Here is our target, 4a-hydroxytetrahydrobiopterin dehydratase from Pseudoteredinibacter isoporae: MSDRQMPAHDAFLFPAETLPLPVLKPYQSDEQAIAPDLVESQLLERGLSATGWQLLATAGEPLEIVRSYAFDRYLAGVSFVHCVAAAAEAVDHHPEIKLAYRRVELRWSTHFVKGIHRNDLDMAKYSDELFNALSHRSTS

And here is the starting design, an 85-residue minibinder: SELERVKRTVNKLVAYLVEDAGKRGISADADLLKAQFLSFYIEARGKGMDAEEAAREALRLFVDYLREQYPESTERALRRVEAEQ

Predicted starting complex, target first:
Amino acid sequence: MSDRQMPAHDAFLFPAETLPLPVLKPYQSDEQAIAPDLVESQLLERGLSATGWQLLATAGEPLEIVRSYAFDRYLAGVSFVHCVAAAAEAVDHHPEIKLAYRRVELRWSTHFVKGIHRNDLDMAKYSDELFNALSHRSTS
Amino acid sequence: SELERVKRTVNKLVAYLVEDAGKRGISADADLLKAQFLSFYIEARGKGMDAEEAAREALRLFVDYLREQYPESTERALRRVEAEQ
Repeated sequence: MSDRQMPAHDAFLFPAETLPLPVLKPYQSDEQAIAPDLVESQLLERGLSATGWQLLATAGEPLEIVRSYAFDRYLAGVSFVHCVAAAAEAVDHHPEIKLAYRRVELRWSTHFVKGIHRNDLDMAKYSDELFNALSHRSTS
Repeated sequence: SELERVKRTVNKLVAYLVEDAGKRGISADADLLKAQFLSFYIEARGKGMDAEEAAREALRLFVDYLREQYPESTERALRRVEAEQ
């Protein structure tokens, strides 16, 4: 028995130690989307541009923010989707999720304001934390 | 710390379980198991538990889940974890 195998799968991180689950703000009746020309600067300011989040404008559709994540195994992507779904349910704010082979694409937007809200930025950041927690590799 | 203890316990439990299941031809995937633990943790945080409370609750739920899904491999893995404590 190879019971002295140290360490395999040793390095997942708790998101909560680094970034607690976001507390999303309730919407006021006059709540507004982030002005479209300010979205990219807010992505940059929050470090989301650096991890690959981009503004997505599709004709006839509300604005979204989008990121694609790559995995070395299909089931690693499934695992990421599982955790994103758990977080979305916990905060009652849900993204569009596309799993295709070894890539997952997340799109965040807020129906209430028909555009991008601070809650979308908070969840994008938390999505990145989940990815880091599940994609950790040992660094010797 | 409590978080480090839970992290270490989960890592060992998953590794031992997957190893044992593999010897017996039972399908168990470390990524899926890690995601299951983390989802219990996220749920607990969503209910307002702090990080240490959430980790303890998630570990409890995770062991229950493993016992349901992998009854024999879980008991053997738990015995190994307990022997190291």

Every structure and binding effect that follows was predicted by a model, and none was measured.

Let's look at the site. The binder's second helix lay along a largely nonpolar target helix, touching it from Leu75 to Ala87. At one end, binder Asp29 and Asp31 formed salt bridges with target Arg73. To the side, a target loop offered Phe12 and Phe14 to the binder's first two helices.

## Variant 1: positions 11 and 34

With Asn11→Arg and Lys34→Phe, the variant seemed, in the prediction, to bind about as strongly as the starting design, which was retained. In the first helix, Asn11 had only grazed the target, whereas arginine reached target Met6 and Asp10 and hydrogen-bonded to the Phe12 backbone. Binder position 34 rested on that same phenylalanine before and after. Notice that the added contacts brought no net gain.

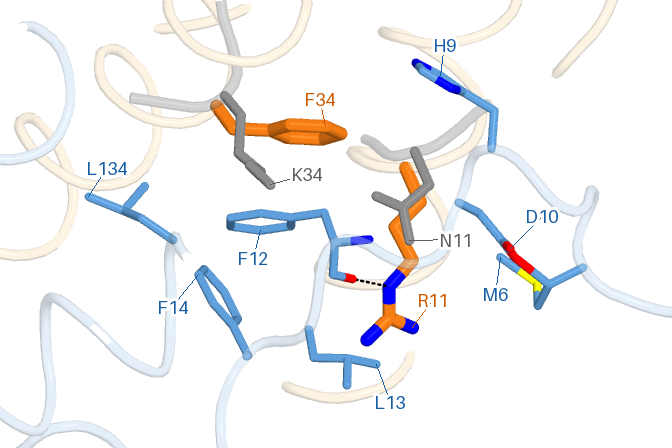
Asn11→Arg and Lys34→Phe near target Met6, Asp10 and Phe12, with old side chains gray, new ones orange and target residues blue. Only one of the repeated predictions is pictured each time, with dashes for its possible hydrogen bonds; only those that persist from model to model count as bonds in the text.

## Variant 2: positions 23 and 36

Adding Lys23→Arg and Gln36→Leu was predicted to weaken binding, and both were dropped. Position 23 had no lasting target contact either way. In the second helix, Gln36 had brushed target His82, and leucine settled against it. That closer contact did not explain the loss, though a polar side chain may have suited this spot better.

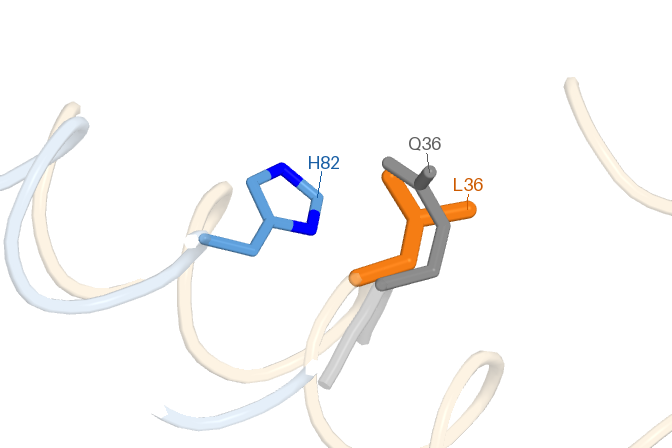
Gln36→Leu beside target His82.

## Variant 3: positions 6 and 31

If Val6→Leu and Asp31→Ala went ahead, the model suggested, the starting design would merely be matched, so it stayed. Position 6 lay away from the interface. Alanine at 31 kept a backbone hydrogen bond to target Ser79 but gave up the Arg73 salt bridge and the contact with Ala76, while binder Asp29 slipped off target Leu75. Apparently this salt bridge was dispensable, at least in this pairing.

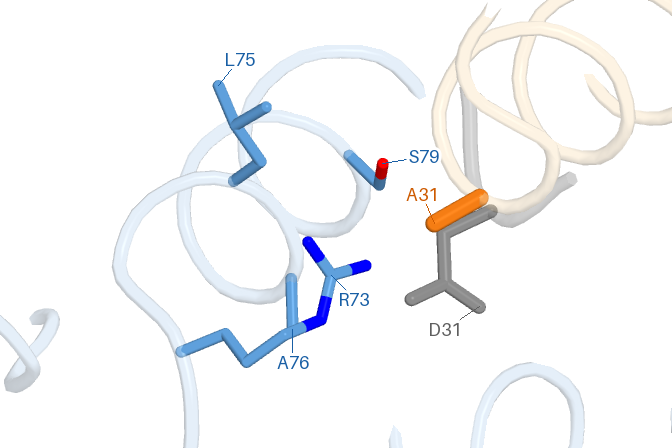
Asp31→Ala with target Arg73, Leu75, Ala76 and Ser79.

## Variant 4: positions 43 and 84

The prediction placed Glu43→Thr with Glu84→Asp above the starting design, making this the best design so far. One mutation removed a negative charge from the second helix, and the other shortened an acidic side chain in the fourth. Neither position touched the target consistently, before or after, so the contacts left the gain unexplained.

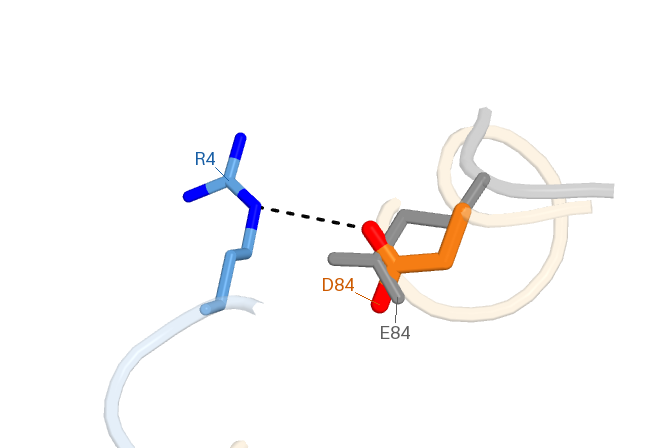
Glu84→Asp with target Arg4.

## Variant 5: positions 46 and 80

As for Gly46→Tyr and Arg80→Trp, predicted binding suffered badly, and neither was kept. Gly46, in the second helix, had skimmed target Leu21 and Ala90. Tyrosine pressed against both, reached Val91 and hydrogen-bonded to the Ala90 backbone. In the fourth helix, Trp80 found a new partner in target Met6. Meanwhile, binder Ile42 lost target Cys83 and Ala86, so the added bulk may have disturbed the central packing.

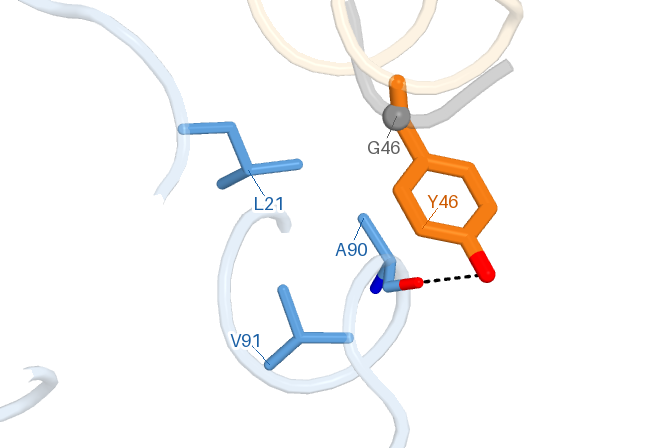
Gly46→Tyr near target Leu21, Ala90 and Val91.

## Variant 6: positions 3 and 35

The Leu3→Ile and Ala35→Gly variant appeared in the model to bind more strongly than the best design so far, and replaced it. In the first helix, position 3 traded target Glu17 for Phe14 while keeping Ala16. Binder Ala35 had leaned on target Ser79, and glycine made a backbone hydrogen bond to it instead, as binder Leu32 lost its own.

Binder Ile42 also gained target Leu130, and binder Asn11 bonded to the target's Phe12 backbone. Removing a methyl group perhaps let the helices settle closer, but the credit belonged to the pair.

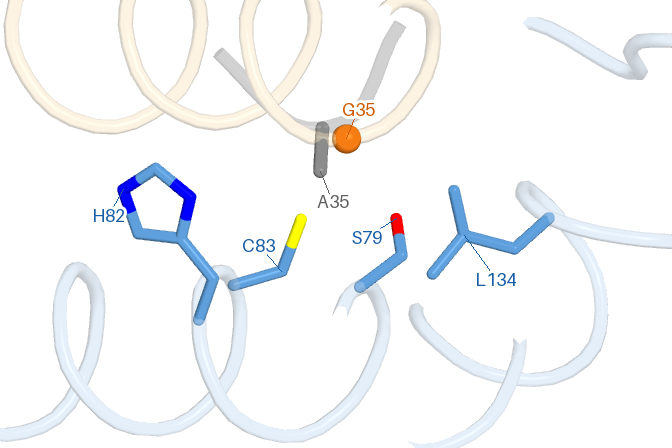
Ala35→Gly with target Ser79, His82 and Cys83.

## Variant 7: positions 23 and 51

Adding Lys23→Glu and Ala51→Gly was expected to make no real difference, and they were left out. Position 23 remained off the interface despite its reversed charge. In the third helix, Ala51 had rested on target Ala16, whereas glycine only grazed target Thr18. Binder Ile42 also lost target Leu21, suggesting that these peripheral contacts counted for little.

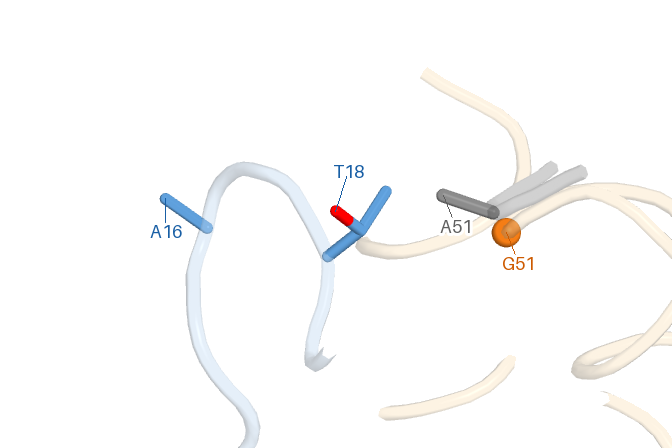
Ala51→Gly near target Ala16 and Thr18.

## Variant 8: positions 31 and 38

If Asp31→Gln and Leu38→Phe went in, the best design so far was predicted to remain the stronger binder. Glutamine reduced the salt bridge with target Arg73 to a hydrogen bond. Midway along the second helix, phenylalanine kept leucine's partners, target Cys83 and Leu134, and added Phe14 and Ala133. However, binder Ile3 lost target Ala16, and binder Asn11 lost its hydrogen bond. Either the lost charge or the larger ring could have been responsible.

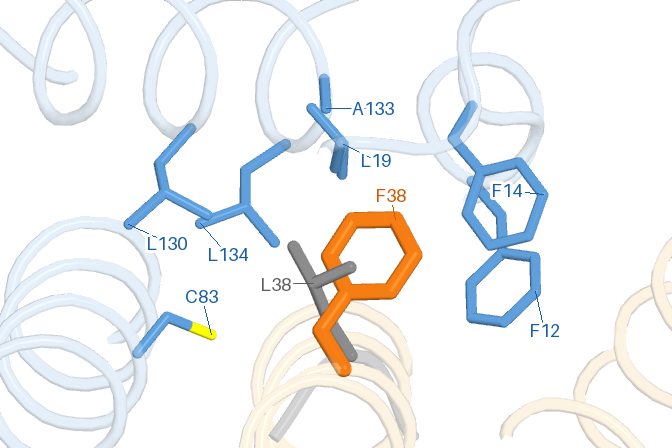
Leu38→Phe among target Phe14, Cys83, Ala133 and Leu134.

## Variant 9: positions 31 and 37

The model placed Asp31→Gln with Phe37→Val below the best design so far, and the pair was discarded. Again a hydrogen bond replaced the salt bridge to target Arg73. Binder Phe37 had touched target Phe12 and Phe14, but valine reached only Phe14. New contacts elsewhere with target Pro15 and Glu17 evidently did not compensate. Losing ring-against-ring packing was a plausible cost, though inseparable from the glutamine's effect.

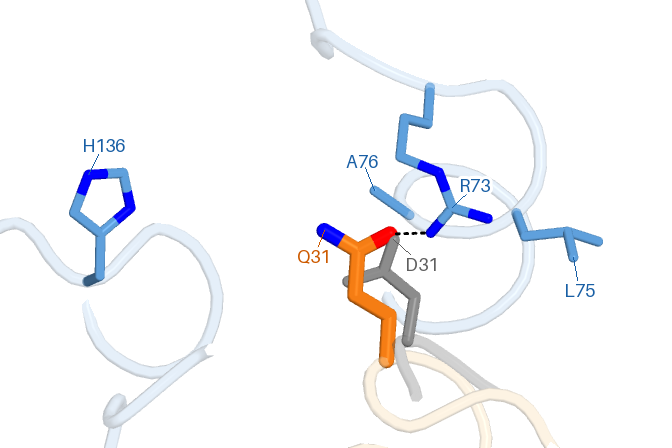
Asp31→Gln with target Arg73, Leu75 and Ala76.

## Variant 10: positions 26 and 45

With Ile26→Met and Arg45→Gly, computed binding was essentially unaffected, and neither was adopted. Position 26, in a binder loop, had no regular target partner. Late in the second helix, Arg45 had lain against target Pro20, while glycine scarcely reached target Leu21. The long, charged side chain had probably been contributing little.

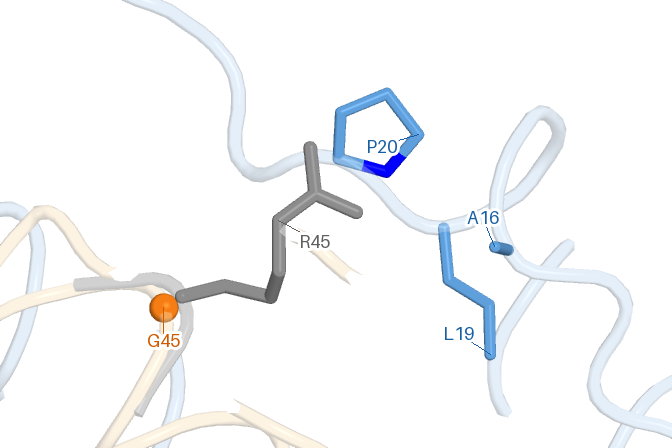
Arg45→Gly near target Ala16, Leu19 and Pro20.

## Variant 11: positions 35 and 45

The Gly35→Ala and Arg45→Trp variant seemed, by prediction, to bind far less strongly than the best design so far, and was rejected. Previously, binder Gly35 had bonded to target Ser79, and binder Arg45 had touched target Pro20. Now the binder could not be placed reliably, leaving no new contacts to interpret. Earlier designs had accommodated alanine at 35, which cast suspicion on the bulky tryptophan or on the combination.

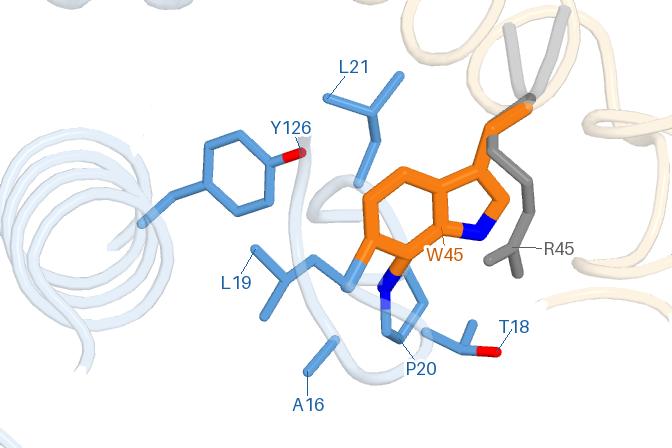
Arg45→Trp with target Leu19, Pro20, Leu21 and Tyr126.

## Variant 12: positions 32 and 36

Adding Leu32→Tyr and Gln36→Leu was predicted to make binding much weaker, so both were set aside. Early in the second helix, Leu32 had nestled against target Leu75 and Val78. Tyrosine exchanged that packing for a backbone hydrogen bond to target Ser79, while binder Gly35 lost its bond there and binder Ile42 lost target Leu21. Position 36 still only brushed target His82. The larger, more polar tyrosine may have fitted poorly, though Leu36 had also appeared in an earlier loss.

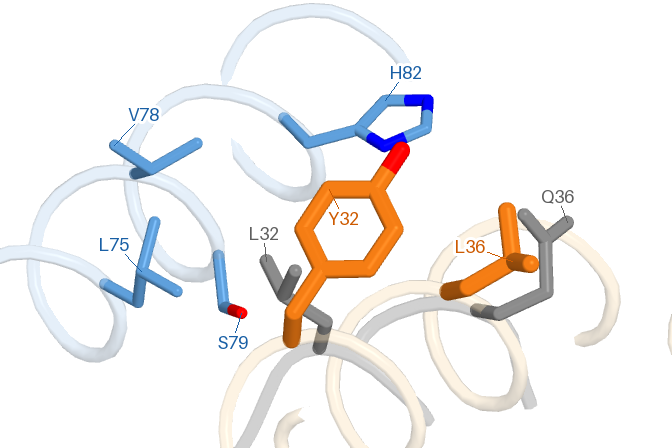
Leu32→Tyr and Gln36→Leu along target Leu75, Val78, Ser79 and His82.

## Variant 13: positions 31 and 38 again

If Asp31→Gln and Leu38→Ile went ahead, the best design so far would still bind better, according to the model, so it stood. This time glutamine lost target Arg73 altogether. Isoleucine retained target Cys83 and Leu134 and added Phe12, while binder Arg45 left target Pro20. Every variant carrying Gln31 had fallen short, but each had a second interface mutation, and the tolerated alanine argued against blaming charge alone.

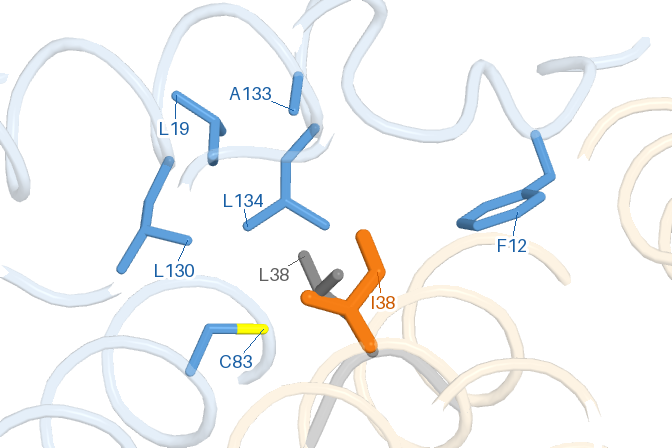
Leu38→Ile among target Phe12, Cys83 and Leu134.

## Variant 14: positions 36 and 42

The prediction put Gln36→Tyr with Ile42→Leu far below the best design so far, and neither went forward. Tyrosine lay against target His82, which glutamine had hardly touched. Leucine at 42 kept target Cys83, Ala86 and Leu130 but exchanged Leu21 and Ala87 for Tyr126. Although binder Tyr41 and Arg45 gained contacts on the target loop, binder Leu32 came away from target Leu75 and Val78. The altered shapes may have shifted the whole helix.

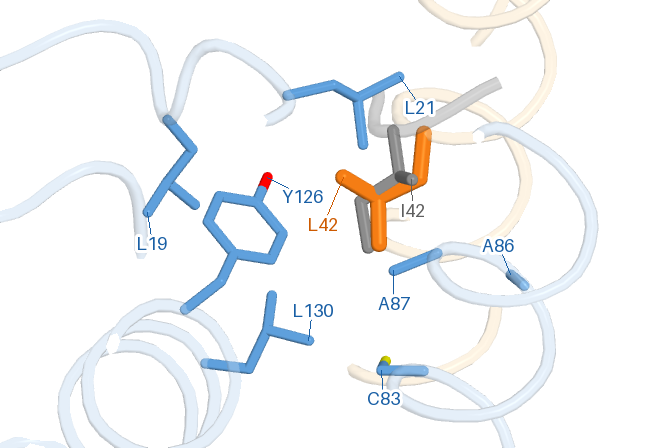
Ile42→Leu among target Cys83, Ala86, Ala87, Tyr126 and Leu130.

## Variant 15: positions 11 and 45

In the case of Asn11→His and Arg45→Gln, predicted binding improved, giving a new best design so far. Histidine gave up asparagine's hold on target Phe12. Glutamine left target Pro20, rested on Leu21 and hydrogen-bonded to the backbone of Leu19 and Leu21. Binder Tyr41 bonded to the target's Thr18 backbone, and binder Leu38 reached target Leu19, although some other loop contacts disappeared.

An amide can both donate and accept hydrogen bonds, which plausibly suited this stretch of backbone, but glutamine was never tested alone.

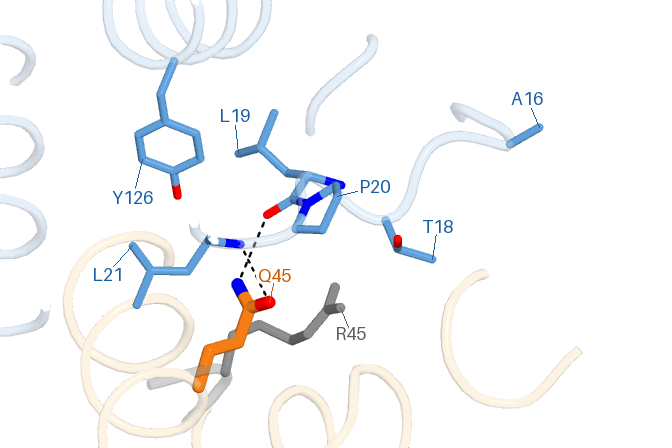
Arg45→Gln beside target Thr18, Leu19, Pro20 and Leu21.

## Variant 16: positions 31 and 42

The Asp31→Gly and Ile42→Val variant appeared in the model to bind far less strongly than the best design so far, and was dropped. Glycine lost target Arg73 and Ala76, keeping only the backbone bond to Ser79. The shorter valine picked up target Leu21 but lost Cys83 and Leu130. Thinner central packing, a helix loosened by glycine, or both could have accounted for the fall.

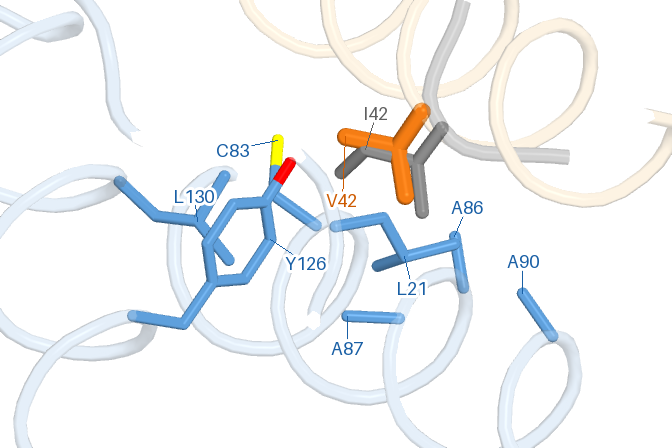
Ile42→Val among target Leu21, Cys83, Ala86, Ala87 and Leu130.

## What this target wants

The overall best was variant 15, carrying Leu3→Ile, Asn11→His, Ala35→Gly, Glu43→Thr, Arg45→Gln and Glu84→Asp. It had a confidently modelled interface and was predicted to bind far better than the start.

Here is its sequence: SEIERVKRTVHKLVAYLVEDAGKRGISADADLLKGQFLSFYITAQGKGMDAEEAAREALRLFVDYLREQYPESTERALRRVEADQ

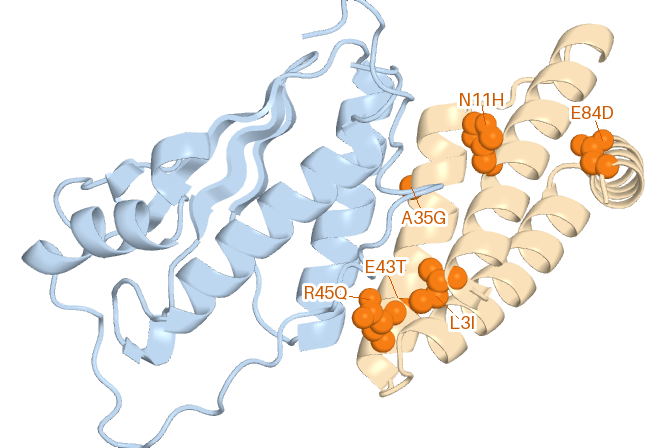
The whole final complex, with the target pale blue, the binder pale orange and side chains that differ from the start as orange spheres.

So what should you take away? The predictions favored an interface carried by the binder's second helix, with medium-sized nonpolar side chains down the middle: Leu32 on target Leu75 and Val78, Leu38 on target Cys83 and Leu134, and Ile42 on target Cys83, Ala86, Ala87 and Leu130. Among them, tiny Gly35 faced target Ser79.

Around that core, they favored aromatic Phe37 against target Phe12, with binder Tyr41 and Gln45 hydrogen-bonding to the target loop's backbone. Binder Asp29 and Asp31 complemented target Arg73, although alanine was tolerated at 31.

They disfavored variants with large rings at binder positions 32, 38, 45 or 46, a reshaped side chain at 38 or 42, valine at 37, leucine or tyrosine at 36, and glutamine or glycine at 31. Because the mutations came in pairs, each of these preferences remained an inference. Across the variants, preserving the fit of the central helix seemed to matter more to predicted binding than collecting extra contacts.